# Fitting a minibinder to the active-site face of thioredoxin

The active-site face of bacterial thioredoxin posed a problem of mixed chemistry. A binder had to cover exposed tryptophan, proline and methionine side chains while also accommodating nearby charges and backbone groups that would otherwise bond with water.

Target sequence: MAIVHATDQTFPQEISNGTVLVDFWATWCGPCKMIAPVLEELDTEIGNDVKIVKVDVDNNQGTAADYQIMSIPSLLLFVDGELKAKTAGFMPKEALIDFINDNK

Starting 86-residue minibinder: SFYSDRFKELFKKMENPKLKKEFEEIMDFVKEQEFSPKEFLKIQKRVGKAYEPYWEEEELSEEQSKELLKALREAVDEVLEERKNR

Computed backbone of the complex, before any changes:
């Protein structure tokens, strides 16, 4: 699967089915830049099993508010539309894999 | 808390006790204000823009630290001003 960039309008549909890892980010966020290549690697390795969705908080403030995003990067795991887990800050690829597996 | 873990580590290494104390006082004040998520993101945005040139550095100079503290104070003041108008 390719990484999806959701908007306030598309986000509900993007998280509704399957296992979805959501990354809340912004262009001004240095640690978000560190996670971006990690997410690309993750998508290459497990993108058939886990959908990766990115939400720019500057352009999608409604979604950020709905999930009470207080800091970025924030990573949320959804399974069939239900929020299962939330974490913040940089995580290397192996930690993200553990985060997903531990919470789906 | 955004950047706060990174800033805590940077300011723990800071040898200038005045700057270290100033950072701690600002963070204590922020904690007492109980800012909303939107307010925290605004603070993070202002500080993040100031920090972006330095985010790969392991230590900040005294001047860089003063710049970040100034950005943090200005961000907090802006959010408080907006709160008054709400």
């Amino acid at each position: 699967m390719a990484i999806v960039h959701a908007t306030d309008q598309t986000f509900p549909q993007e998280i509704s089915n399957g296992t979805v890892l959501v990354d809340f980010w912004a262009t001004w966020c240095g640690p978000c830049k560190m996670i971006a290549p990690v997410l690309e690697e993750l998508d290459t390795e497990i993108g058939n099993d886990v959908k990766i969705v990115k939400v720019d908080v500057d352009n999608n403030q409604g979604t950020a508010a709905d999930y009470q995003i207080m800091s970025i990067p924030s990573l949320l795991l959804f399974v069939d539309g239900e929020l299962k887990a939330k974490t913040a800050g940089f995580m290397p690829k192996e930690a993200l894999i553990d985060f997903i597996n531990d919470n789906k | 808390s955004f950047y706060s873990d990174r800033f805590k580590e940077l300011f723990k290494k800071m040898e200038n006790p005045k700057l270290k104390k100033e950072f701690e006082e600002i963070m204590d004040f922020v904690k007492e204000q109980e800012f909303s998520p939107k307010e925290f993101l605004k603070i993070q945005k202002r500080v993040g823009k100031a920090y972006e040139p330095y985010w790969e550095e392991e230590e900040l100079s005294e001047e860089q630290s003063k710049e970040l503290l100034k950005a943090l104070r200005e961000a907090v003041d802006e959010v408080l001003e907006e709160r008054k108008n709400r």

All structures and binding effects described here were computed, and none was measured.

In the starting model, the binder's third helix supplied most of the interface. Its P37, F40 and L41 gathered around target M70, while Q44, K45 and K49 lay against target W28. Binder K45 and E52 formed salt bridges with target D58 and K33, respectively, and binder W55 rested on target G30 and M34.

## The first helix

For the R6Q mutant, binding was expected to be stronger than the starting design's. Binder R6 had made no stable contact, whereas glutamine grazed target W28, C29 and P31. The neighboring binder residue D5 gained contacts with target P31 and G89 and a hydrogen bond to the F90 backbone, so the benefit may have been largely indirect. This mutant became the baseline, the design on which further swaps were made.

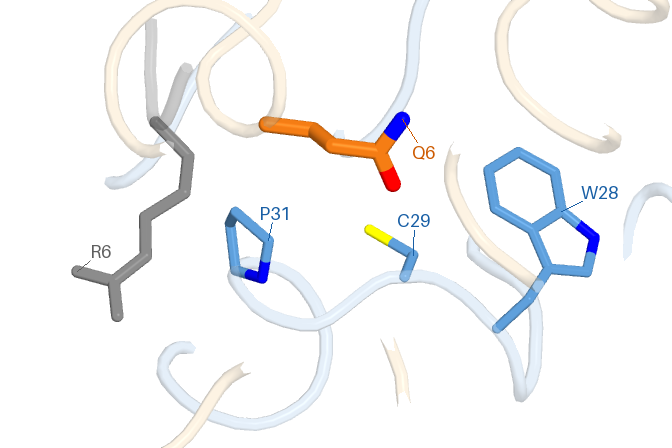
R6Q beside target W28, C29 and P31, with the old side chain in gray, the new one in orange and target residues in blue. Each close-up shows one of several predicted models, with close polar atoms joined by dashes; the description keeps to bonds found in a majority of the models.

With K12S, predicted affinity was neither appreciably raised nor lowered relative to the baseline. Neither lysine nor serine engaged the target steadily from this position, and K12 was kept.

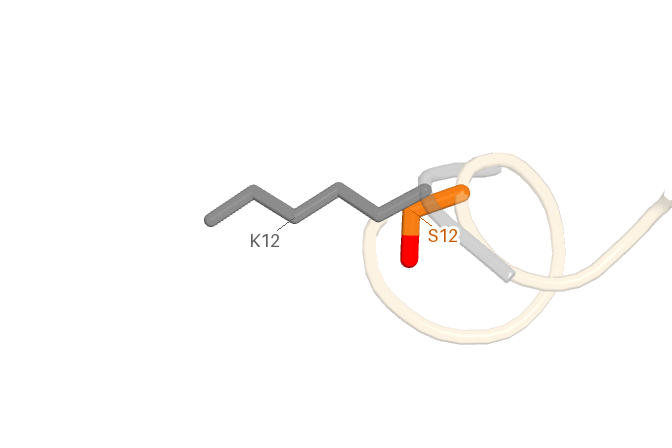
K12S, with no target residue close enough to be drawn.

## The third helix and its flanking contacts

Q44F was predicted to leave the design a far poorer binder than the baseline. Glutamine had fitted against target W28 and S71, and the mutant could not be placed reliably. A rigid, nonpolar ring probably suited this spot beside the target's backbone badly.

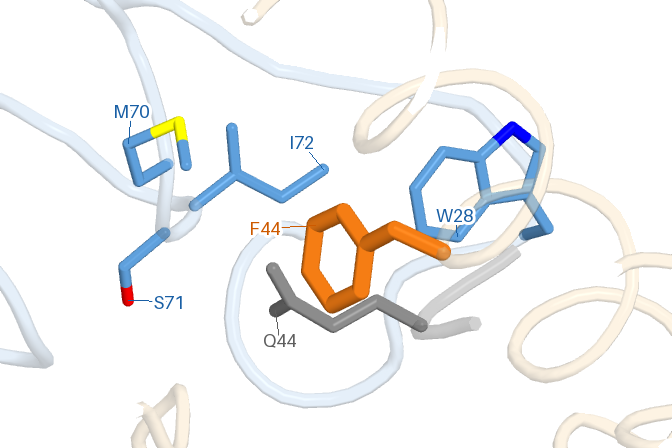
Q44F with target W28, M70, S71 and I72.

The computed affinity of D5I+L41S was greatly diminished versus the baseline. Binder D5 had hydrogen-bonded to the backbone of target F90, and binder L41 had covered target I69, M70 and S71. No dependable complex emerged. Isoleucine cannot make a side-chain hydrogen bond and serine offers little nonpolar surface, so either swap could have been responsible.

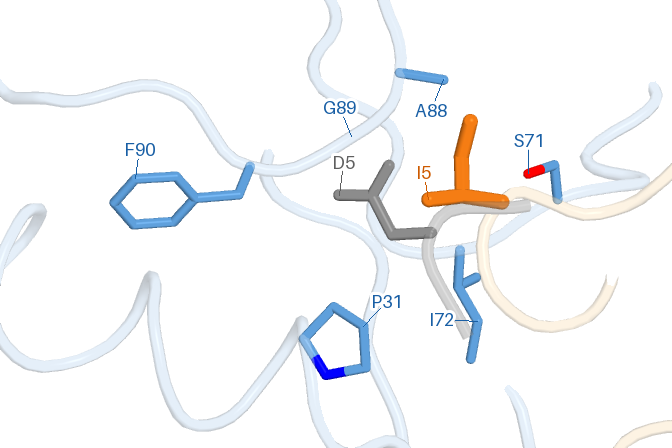
D5I with target P31, S71, I72, A88, G89 and F90.

Introducing P37E+G48S decreased predicted affinity. In the baseline, binder P37 lay against target Q68 and M70, and binder G48 just reached target W28. The mutant's placement was uncertain, leaving a charge beside methionine and crowding near tryptophan as two possible explanations.

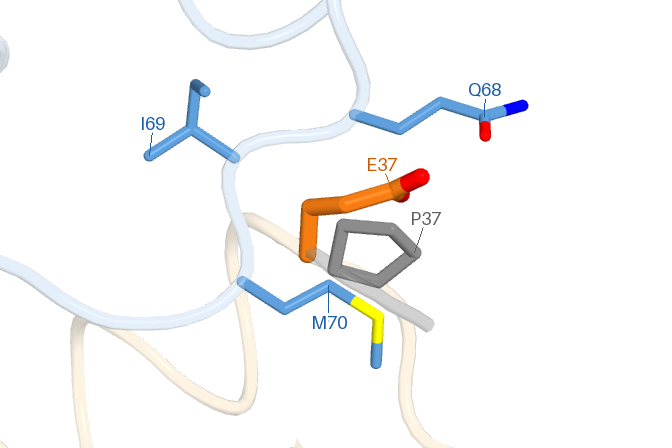
P37E with target Q68, I69 and M70.

The P37I form performed far worse than the baseline in the predictions. No credible binding arrangement replaced the one in which proline met target Q68 and M70. Hydrophobicity alone therefore seemed insufficient. Proline's compact ring, or its restraint of the backbone near the start of the helix, may have mattered.

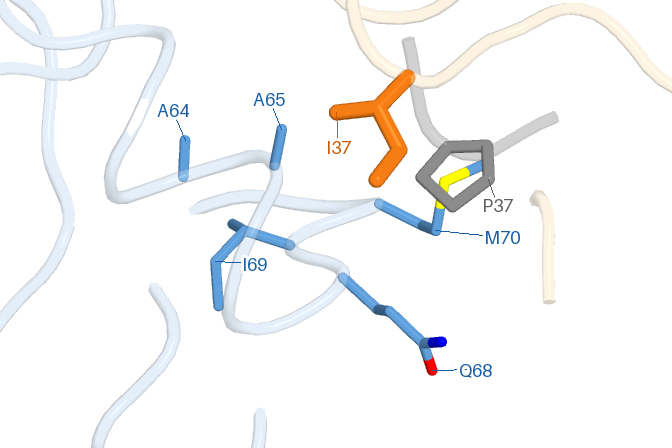
P37I with target A64, A65, Q68, I69 and M70.

For Q6M+K45E, binding was expected to be far weaker than the baseline's. Binder Q6 had only brushed the target, whereas K45 had lain along target W28 and paired with D58. The mutant had no well-defined complex. Repulsion between glutamate and target D58 was a plausible cause, although the swaps were not separated.

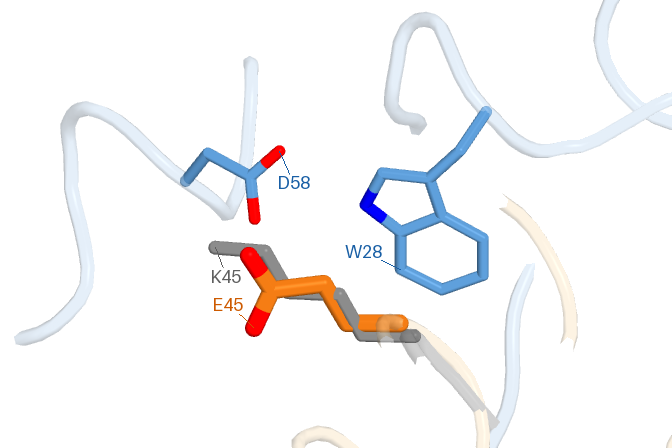
K45E with target W28 and D58.

With E9D+F40I+K45R, modelled affinity rose above the baseline's. Binder position 9 lost its faint contact with target P31 and M34, isoleucine kept the contact with target M70, and arginine preserved both the target W28 contact and the D58 salt bridge. Elsewhere, binder Y3 reached target M70 and binder E52 reached target W28, while binder L41 left target S71. No single swap could be credited, and all three entered the baseline.

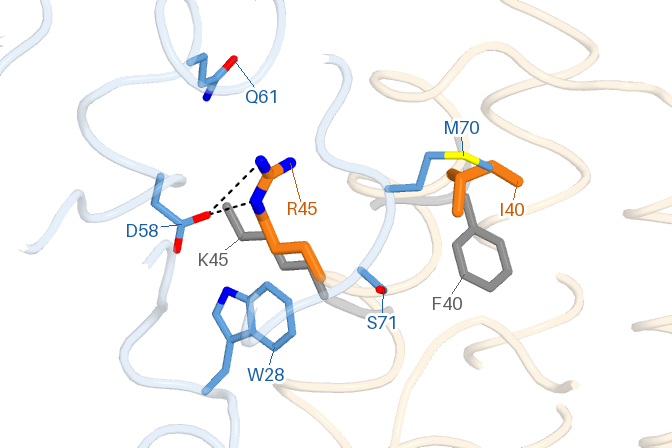
K45R and F40I with target W28, D58, Q61, M70 and S71.

D5Q+R45F was predicted to make a far poorer binder than this new baseline. Binder D5 had engaged target P31 and the F90 backbone, and binder R45 had engaged target W28 and D58. The mutant could not be positioned with confidence. Phenylalanine could not replace the salt bridge, but removing the charge at position 5 might also have contributed.

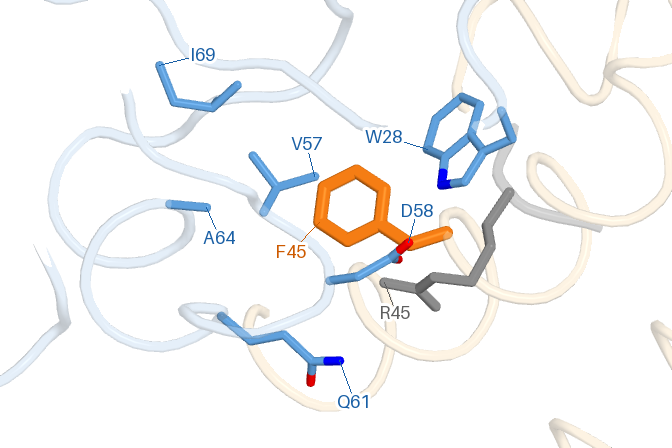
R45F with target W28, V57, D58, Q61, A64 and I69.

The computed affinity of Y3F+D5E was diminished versus the baseline. Binder Y3, in the amino-terminal loop, had touched target M70 and hydrogen-bonded through its own backbone to target S71, but phenylalanine held no lasting contact. Glutamate at position 5 kept the bond to the target F90 backbone while shifting from P31 to G89. Either the disengaged loop or the longer acid could have explained the decline.

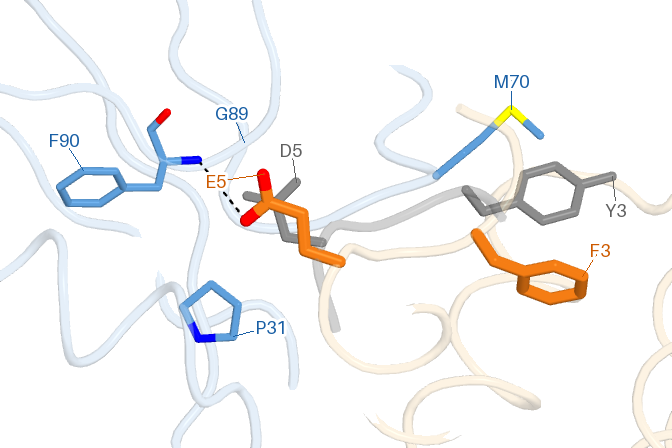
D5E and Y3F with target P31, M70, G89 and F90.

Introducing Q44S+R45K sharply decreased predicted affinity. Binder Q44 had contacted target S71 and, in this baseline, hydrogen-bonded to the M70 backbone. Serine touched only target W28. Lysine retained the salt bridge to target D58, but binder K49 and E52 lost target W28, and binder Y3 lost target M70. Because lysine had served at position 45 earlier, the likelier cause was serine's shorter reach.

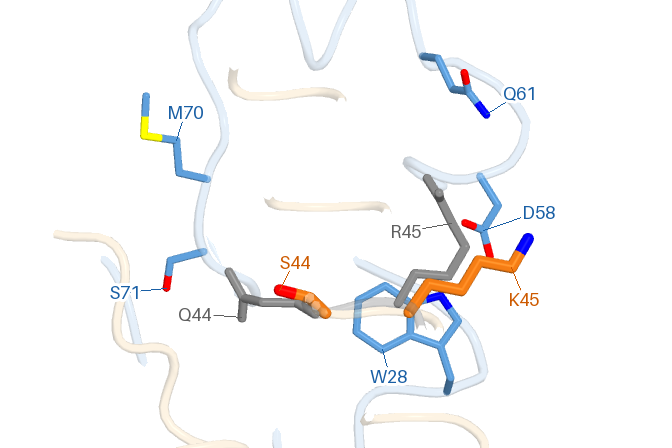
R45K and Q44S with target W28, D58, Q61, M70 and S71.

## The loop around target M70

The S36T+I40M form performed far better than the baseline in the predictions. Binder position 36 made no persistent contact before or after, and position 40 remained against target M70. The gains appeared at binder L41, which formed a backbone-to-backbone hydrogen bond with target M70 and settled against S71 and I72. Meanwhile, binder Y3 lost its contacts with target M70 and S71, and binder Q44 lost its bond to the target M70 backbone.

Flexible, unbranched methionine may have let the helix seat more closely, although threonine could also have adjusted the start of the helix. Both swaps were carried forward.

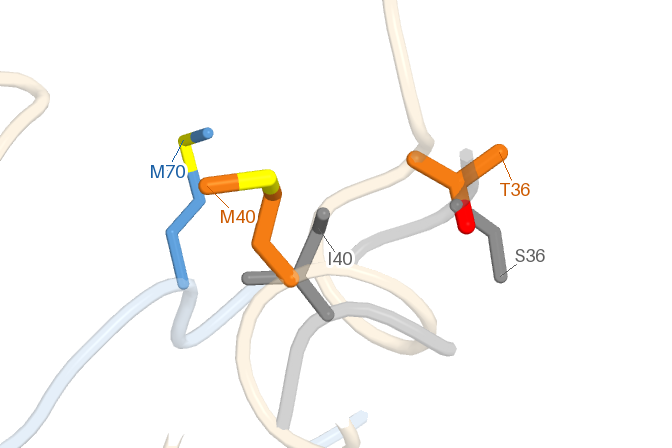
I40M and S36T with target M70.

## The two ends of the third helix

With P37D+E52K, modelled affinity fell far below the baseline's. Aspartate still met target Q68 and M70. Lysine, however, exchanged glutamate's contact with target W28 and salt bridge to K33 for a hydrogen bond to the target T27 backbone. Binder W55 shifted from target P31 and M34 toward W28 and C29, and binder L41 lost its backbone bond. Both the charge reversal and the loss of proline were plausible causes.

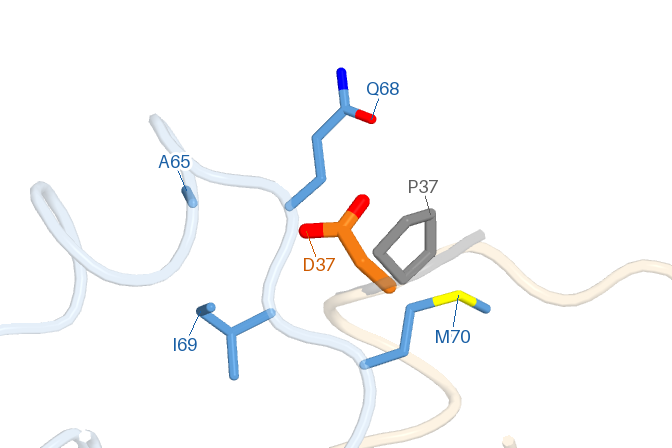
P37D with target A65, Q68, I69 and M70.

For E52G+W55Y, binding was expected to be far weaker than the baseline's. Glycine gave up target W28 and the K33 salt bridge, while tyrosine kept target G30 and P31 but lost M34. Farther away, binder L41 moved from target M70 and I72 toward I69, suggesting that the whole helix sat differently.

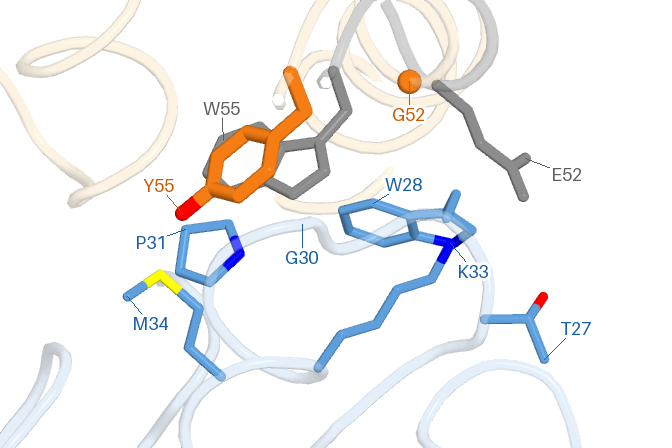
W55Y and E52G with target T27, W28, G30, P31, K33 and M34.

W55Y alone was predicted to leave binding essentially unchanged from the baseline. The smaller ring again covered target G30 and P31 without M34, so that last contact appeared dispensable. This pointed to E52G as the main liability in the preceding pair, perhaps through the lost salt bridge or glycine's weak helix propensity. The baseline kept W55.

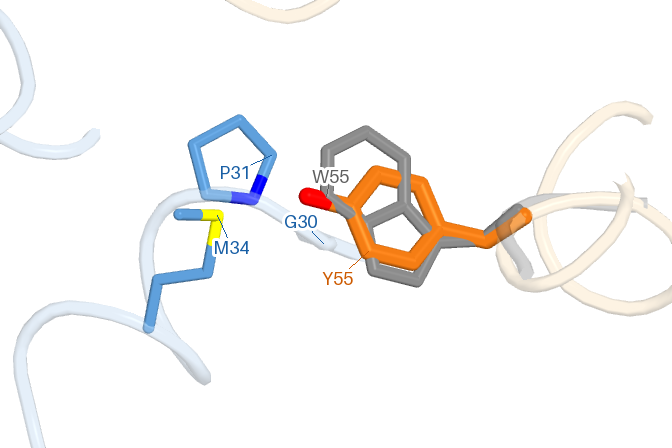
W55Y with target G30, P31 and M34.

The computed affinity of P37L+E52Q was greatly diminished versus the baseline. Leucine kept target Q68 and M70 and added A65, but neutral glutamine lost target W28 and K33 and merely skimmed T27. Binder L41 also lost its backbone bond and its contacts with target M70 and S71. The result was consistent with a need for proline at 37, an acid at 52, or both.

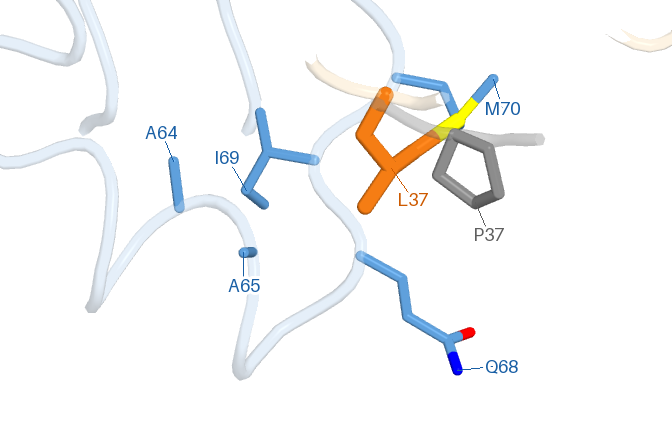
P37L with target A64, A65, Q68, I69 and M70.

## The interface as a whole

The best design was R6Q+E9D+S36T+F40M+K45R, with position 40 reached by way of isoleucine. It was predicted to bind far better than the start, and its interface was modelled with confidence.

Final sequence: SFYSDQFKDLFKKMENPKLKKEFEEIMDFVKEQEFTPKEMLKIQRRVGKAYEPYWEEEELSEEQSKELLKALREAVDEVLEERKNR

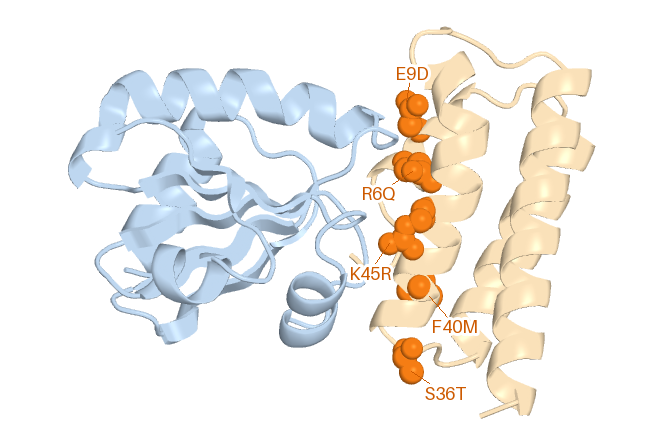
The final complex, with the target in pale blue, the binder in pale orange and side chains that differ from the start as orange spheres.

The predictions favored a helix with nonpolar side chains against the target's M70 loop: proline at binder position 37, methionine at 40 (introduced together with T36) and leucine at 41. Beside them, binder Q44 supplied a polar group long enough to reach the target's backbone. Around target W28, the favored residues were long and charged, with binder R45 facing target D58 and binder E52 facing target K33. At the edges, the predictions favored binder D5 against the target F90 backbone and glutamine over arginine at position 6, and they accepted either tryptophan or tyrosine at 55.

The clearest swaps to avoid were Q44F and P37I. Paired swaps also argued, less directly, against shortening L41 or Q44, replacing D5, and neutralizing or reversing the charges at binder positions 45 and 52.